How can a nanobody cover exposed aromatic and aliphatic side chains while also satisfying the positive charges and amides scattered among them? That was the problem posed by a largely helical site on an HPt domain-containing protein from Anaerovibrio, where phenylalanines and a leucine lay beside lysines, an arginine and several asparagines.

Target sequence: MSTLTDSLKSMGCGIDEAMARFLNNEAFYEKCFKKFLDDTVFEGLGAALSTQSVEDGFSMAHNLKGVSANLGITPMYEIVAALTEELRAGSMPADAMDRYQEILKMRDDLKRLV

Starting nanobody: ELQLVESGGGLVQAGGSLTVSCAASGSNFRLYAVGWSRQAPGKERELVAEIDDDGDIHYADTVKGRFTISRDNAKNTLYLQMNSLKPEDTAMYYCAAIGDPLLHGRIDPYWGQGTQVTVSG

Predicted complex (target, then binder):
């Protein structure tokens, strides 16, 4: 078990379930984890929210939600899932940018683990 | 969508060799990370070896140096060459494939039905 996996468990991430999806290949998981944290989806979400685009925001949030689920990053998944459902309903939350900043802080915190 | 069928299992003496194969049908085999897991009676399924779409390979410590994984994307086929077999290698061997985990869709591995490898002696 890697230092990354231990750190993620301590943050409340569903790592055992995620590892099962990755066939318990920790190296492949870490490779995908690193690629995710550099994905342009984070900038795309910020752009959509700042321009008040509900449709683009939903698309970016839905993408981010799916990858967060696949990687077992539970704290990020929870924020993004709530945002995704509000955008699906056709409404831009008043605190959307606050939630976005929380997501970015989590990404930056996660980057420090690798 | 990917369908996986294993073949090549059988009975072999300790110290012997065996190759198992996995034929994939469906689209885009070359884009999947593919691998072998095994399950002995009364035990949990464990990863044996995996090769991703970039060609990066991982082996379980228990088989490293004895087993070789390879893939032929032109034939949509995954192979596991098993040398220096031990009774402890006796298990049902399953082929598995994982789509791109960085797409927004939920992933779960695709699994074959398995092929039995029995090492006597």
């Amino acid at each position: 078990m890697s230092t990354l996996t231990d750190s993620l468990k301590s943050m409340g991430c569903g790592i055992d379930e995620a590892m099962a999806r990755f066939l318990n290949n920790e190296a492949f998981y870490e490779k995908c984890f690193k690629k995710f944290l550099d994905d342009t989806v984070f900038e795309g979400l910020g752009a959509a929210l700042s321009t008040q685009s509900v449709e683009d925001g939903f698309s970016m949030a839905h993408n981010l939600k799916g990858v967060s689920a696949n990687l077992g990053i539970t704290p990020m998944y929870e924020i993004v899932a709530a945002l995704t459902e509000e955008l699906r309903a056709g409404s831009m939350p008043a605190d959307a940018m606050d939630r976005y900043q929380e997501i970015l802080k989590m990404r930056d915190d996660l980057k420090r683990l690798v | 969508e990917l369908q996986l069928v294993e073949s090549g299992g059988g009975l072999v003496q300790a110290g012997g060799s065996l190759t198992v194969s996995c034929a994939a049908s469906g689209s885009n085999f070359r884009l999947y990370a593919v691998g072998w897991s095994r399950q002995a009676p009364g035990k949990e399924r464990e990863l044996v070896a995996e090769i991703d779409d970039d060609g990066d390979i991982h082996y379980a410590d228990t088989v490293k140096g004895r087993f070789t994984i390879s893939r032929d994307n032109a034939k949509n086929t995954l192979y596991l060459q098993m040398n220096s077999l031990k009774p402890e290698d006796t298990a049902m061997y399953y082929c598995a494939a994982i789509g791109d985990p960085l797409l927004h869709g939920r992933i779960d591995p695709y699994w074959g039905q398995g092929t039995q490898v029995t090492v006597s002696g």

Residues were numbered sequentially along each chain, without an antibody numbering scheme. In each round, a script made changes to the incumbent, meaning the best design so far. Every structure and every shift in binding was computed, and none was checked by measurement.

Round 1 made L102G and D108N in CDR3. L102 had rested against target C32, K35 and F36, while D108 only grazed target R21. Predicted affinity went down, and the starting design stayed. G102 merely brushed target V67 and N108 had no steady partner, although binder D100 gained a salt bridge to target K35. Losing the leucine's nonpolar fit was the likeliest cost, but neither change was tested alone.

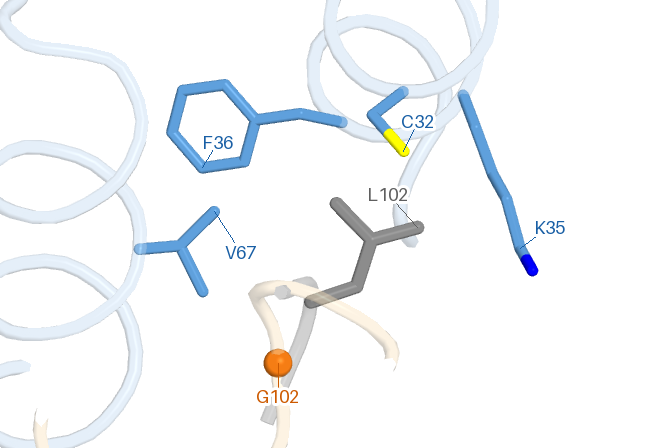
L102G beside target C32, K35, F36 and V67, with the old side chain gray, the new one orange and the target's residues blue. Each close-up shows one of several predicted models, with close polar atoms joined by dashes; the text counts only contacts that most of the models share.

Round 2 combined D52A and D54Y in CDR2 with G105Q in CDR3. D52 had lain against target F28 and paired with K31, D54 had formed salt bridges to K31 and K35, and the G105 backbone had hydrogen-bonded to target N70. The variant was predicted to bind far less avidly than the incumbent and was dropped. It could not be placed reliably on the target. Removing carboxylates that faced lysines was a plausible cause, though the larger residue at 105 may have contributed.

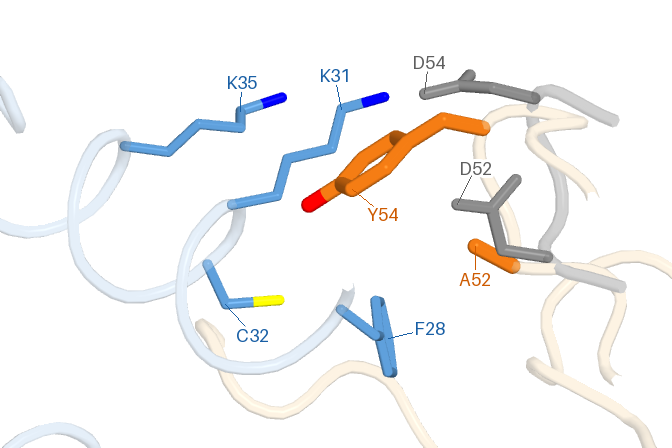
D54Y and D52A with target F28, K31, C32 and K35.

Round 3 paired D53Q in CDR2 with G105A. D53 had no lasting contact, and G105 had its backbone bond to target N70. All told, the variant was predicted to bind more strongly, and it became the incumbent. Q53 lightly touched target F28 and A105 only skimmed N70, so the contacts did not explain the gain or show which change supplied it.

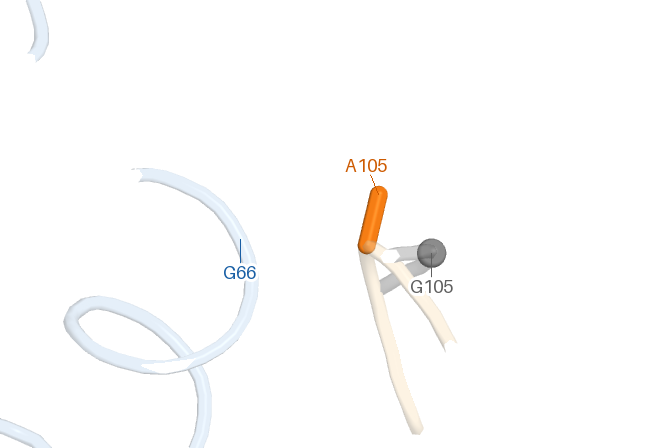
G105A near target G66.

Round 4 made P101F, R106G and I107L in CDR3. P101 had nestled against target F22, F28 and C32, and I107 against R21, F22 and N70. Both had backbone hydrogen bonds to N70, which R106 only grazed. The modelled grip was far looser than before, and the incumbent stood. F101 lay instead against target C32, F36, V67 and L71, L107 lost R21, and G106 had no steady contact. Those backbone bonds were gone, and binder L102 traded target K35 for V67. The bulky phenyl ring may have displaced the loop, though its effect was not isolated.

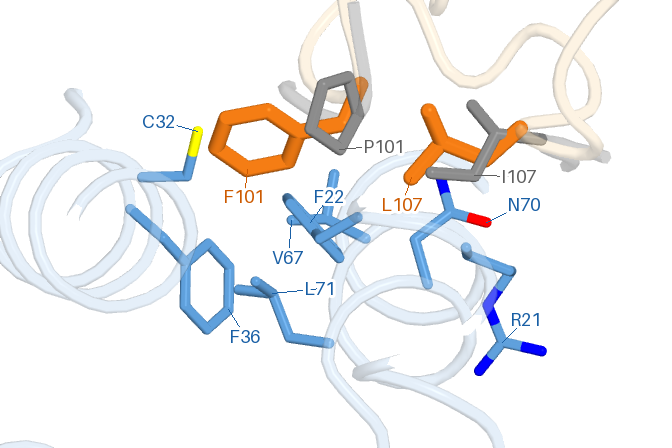
P101F and I107L among target R21, F22, C32, F36, V67, N70 and L71.

Round 5 brought A105G and P109L into CDR3. A105 had skimmed target N70, and P109 had sat against target R21 and L23. Predicted affinity fell, so neither change was kept. L109 held L23 but lost R21, while G105 made only glancing contact with target G66, V67 and N70. Either poorer packing at 109 or the return of a flexible glycine could have been responsible.

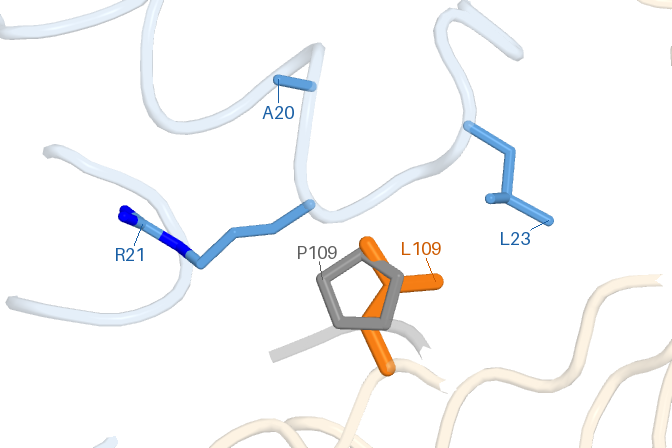
P109L with target A20, R21 and L23.

Round 6 tested H58Q alone, at a CDR2 position that leaned on target N25. The variant was expected to bind about as well as the incumbent, which was retained. Q58 leaned on N25 too, suggesting that this contact did not require an imidazole ring.

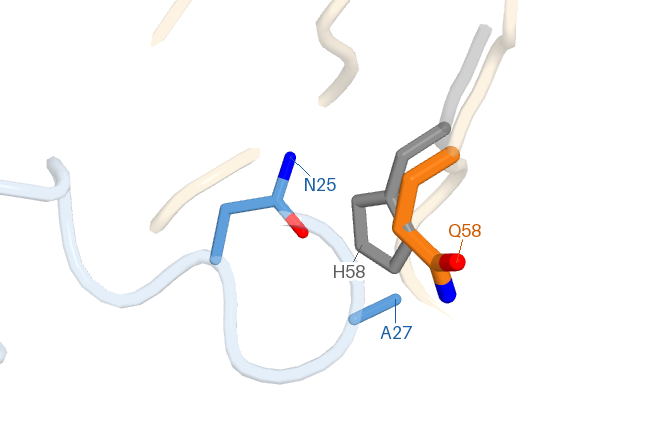
H58Q beside target N25 and A27.

Round 7 introduced Q53E and R106Y, where the old residues had just reached target F28 and N70, respectively. Overall, the variant was computed to bind more weakly and was set aside. E53 brushed target F28 and K35, and Y106 brushed N70. Such faint contacts explained little, although a penalty for negative charge at 53 would also fit round 3.

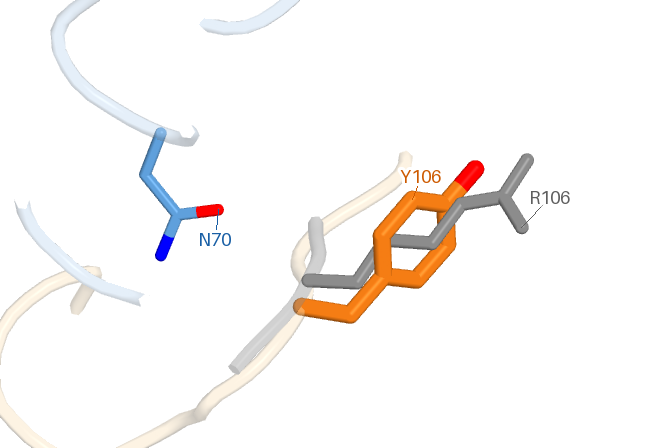
R106Y near target N70.

Round 8 joined G55D and D56N in CDR2 to I107L. G55 had no steady partner, D56 had a salt bridge to target K31, and I107 had lain against target R21, F22 and N70, with its backbone bonded to the last. The predicted grip was much looser, and the variant was discarded. No dependable binding arrangement emerged. Neutralizing D56 probably hurt, but I107L had now appeared in two large setbacks, and replacing a glycine could also have strained CDR2.

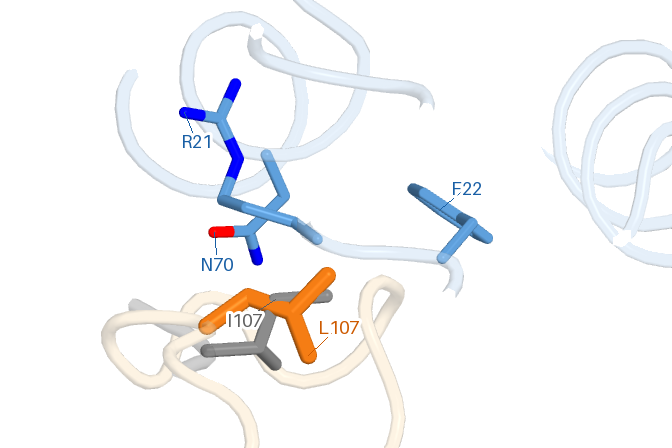
I107L with target R21, F22 and N70.

Round 9 made E50D in CDR2 and L102Y. E50 had pressed against target N25 and hydrogen-bonded to it, while L102 had covered target C32, K35 and F36. Predicted affinity dropped sharply, leaving the incumbent in place. D50 kept the bond but lost the packing. Y102 exchanged C32 for target V67 and hydrogen-bonded to the F36 backbone. Elsewhere in the binder, D54 lost its salt bridge to K35 and H58 came away from N25. The new bond apparently could not repay the wider disturbance, whichever change caused it.

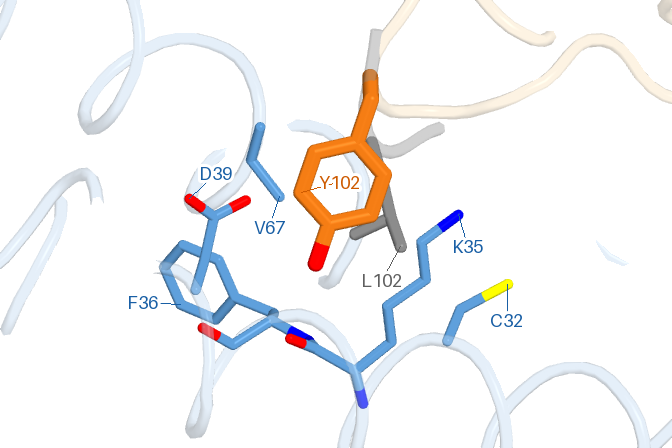
L102Y among target C32, K35, F36, D39 and V67.

Round 10 altered CDR2 with E50V, Q53M and H58N. E50 and H58 had both rested on target N25, E50 with a hydrogen bond, and Q53 had grazed target F28. The variant was predicted to bind more avidly than the incumbent and replaced it. V50 lay against N25 without the bond, and M53 settled onto F28. N58 only brushed target N25 and A27, and binder L47 left N25. Methionine's flexible, nonpolar chain suits an aromatic face, which may have helped, as might shedding the charge at 50. The credit could not be divided.

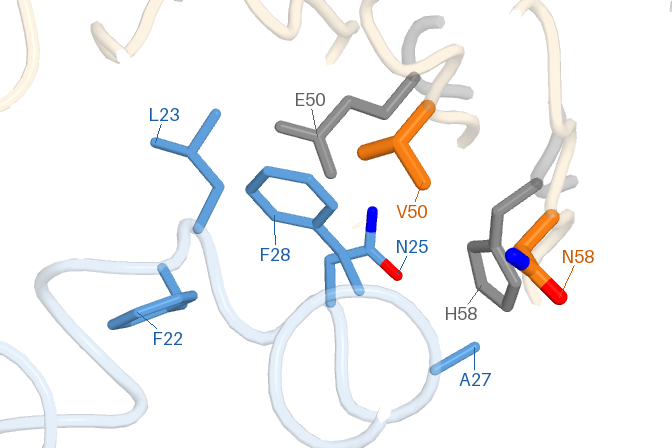
E50V and H58N with target F22, L23, N25, A27 and F28.

Round 11 made the single CDR3 change H104P, where histidine had lain against target N63. All told, the variant was expected to bind more strongly, and it was carried forward. P104 kept the N63 contact, and binder I98 now reached target R21 as well. Because proline restricts the backbone, it may have steadied the loop in a shape suited to the site.

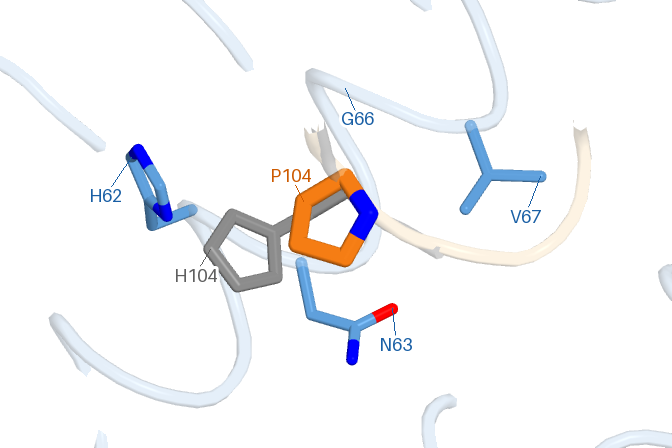
H104P beside target H62, N63, G66 and V67.

Round 12 combined P101I and P109E. P101 had fitted against target F22, F28 and C32 with a backbone bond to N70, and P109 against target R21 and L23. The computed grip was far looser than before, and both changes were dropped. The variant had no trustworthy placement. Losing these rings probably cost both loop shape and close packing, and glutamate would have brought a charge near nonpolar L23.

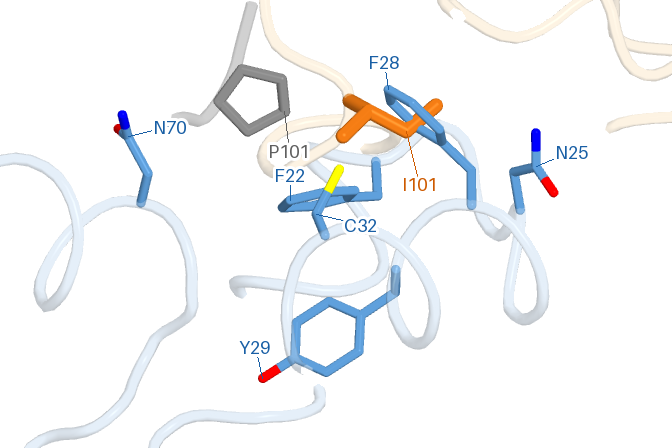
P101I laid onto the earlier design's pose, with target F22, N25, F28, Y29, C32 and N70.

Round 13 tried P109Q by itself, again replacing the proline that met target R21 and L23. Predicted affinity went down steeply, and the incumbent held. Q109 hydrogen-bonded to the backbone of target A20 but gave up the proline's packing. Binder I98 lost R21 and I107 lost its backbone bond to target N70, although L47 regained target N25. This isolated change suggested that P109 both covered L23 and helped position the rest of CDR3.

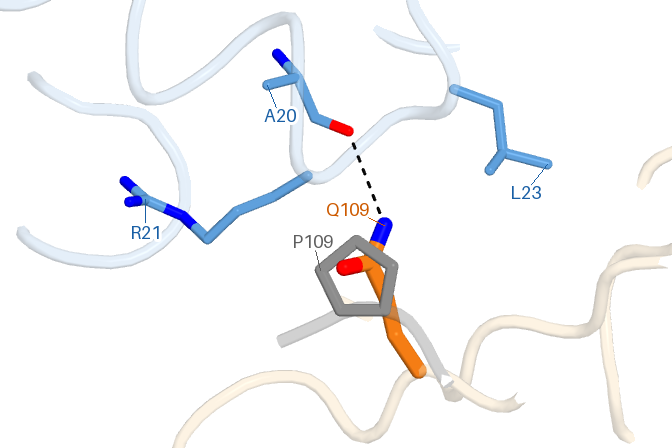
P109Q with target A20, R21 and L23.

Round 14 made G35R in CDR1 and A97G in CDR3, both at positions that lightly touched target L23. The variant was expected to bind far less avidly than the incumbent and was not kept. Its position on the target was too uncertain to assign contacts. There may have been no room for arginine near L23, or glycine may have loosened the base of CDR3.

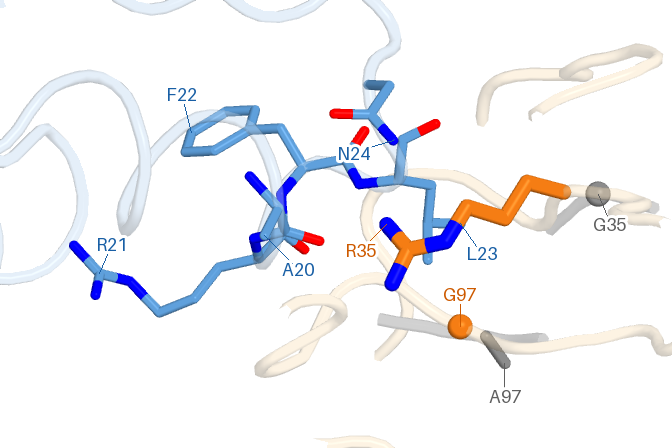
G35R and A97G laid onto the earlier design's pose, with target A20, R21, F22, L23 and N24.

Round 15 tested N28G in CDR1, where the binder's asparagine had no consistent contact with the target. On balance, the variant was predicted to bind about the same, and the incumbent remained. G28 found no partner either, as would fit a position outside the interface. Binder I98 lost target R21, which hinted that this contact mattered little alone.

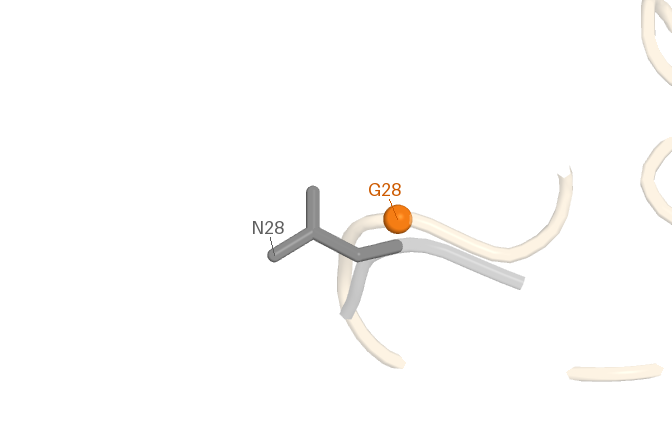
N28G, with no target residue close enough to be drawn.

Round 16 paired N58D with P109V. N58 had skimmed target N25 and A27, and P109 had rested on target R21 and L23. The modelled grip was looser than before, so the variant was set aside. D58 lay against N25 and hydrogen-bonded to it, and V109 kept both of the proline's partners, so the contacts did not account for the decline. Loss of proline's backbone constraint would fit every replacement at 109, though the new charge at 58 could also have carried a cost.

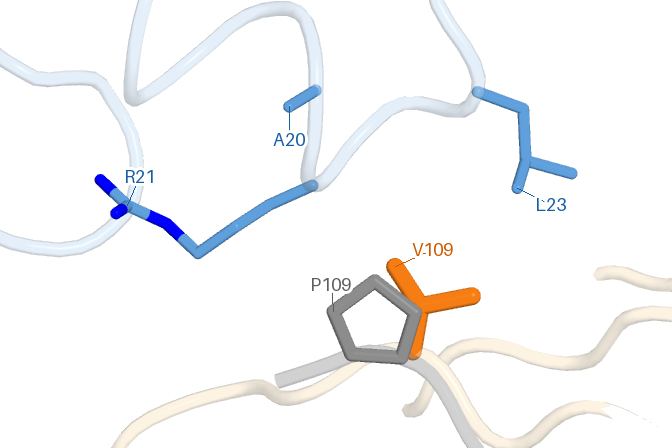
P109V with target A20, R21 and L23.

The best design was the incumbent from round 11, which differed from the start by E50V, D53M, H58N, H104P and G105A. It was predicted to bind far better than the starting nanobody, and its interface was modelled with confidence.

Final sequence: ELQLVESGGGLVQAGGSLTVSCAASGSNFRLYAVGWSRQAPGKERELVAVIDMDGDINYADTVKGRFTISRDNAKNTLYLQMNSLKPEDTAMYYCAAIGDPLLPARIDPYWGQGTQVTVSG

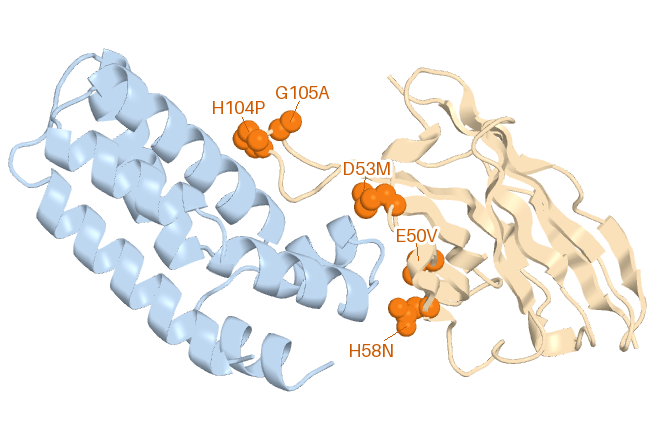
The whole final complex, with the target pale blue, the binder pale orange and the side chains that differ from the start as orange spheres.

The predictions favored a binder that covered the target's nonpolar patch with a closely fitted, proline-rich CDR3. Binder I98 and P101 met target F22 and F28, L102 covered C32 and F36, and I107 lay against R21 and F22. Binder A96, I98, P109 and framework W111 surrounded target L23. The backbone at binder 101, 103, 105 and 107 hydrogen-bonded to target N70, so loop shape probably mattered alongside side-chain chemistry. Single changes supported proline at 104 and 109, whereas the case for P101, L102, A105 and I107 rested on combined changes.

In CDR2, the favored arrangement kept D52, D54 and D56 facing target K31, with D54 also reaching K35. It placed nonpolar M53 on target F28 and V50 beside N25, with a neutral polar residue at 58. The predictions disfavored variants that removed the lysine-facing aspartates, put aromatic rings at 101 or 102, stripped the side chain from 102, replaced P109, or altered the small residues at 35 and 97, although most of these changes were tested in company. Variants that gained a hydrogen bond while giving up established packing were predicted to bind more weakly.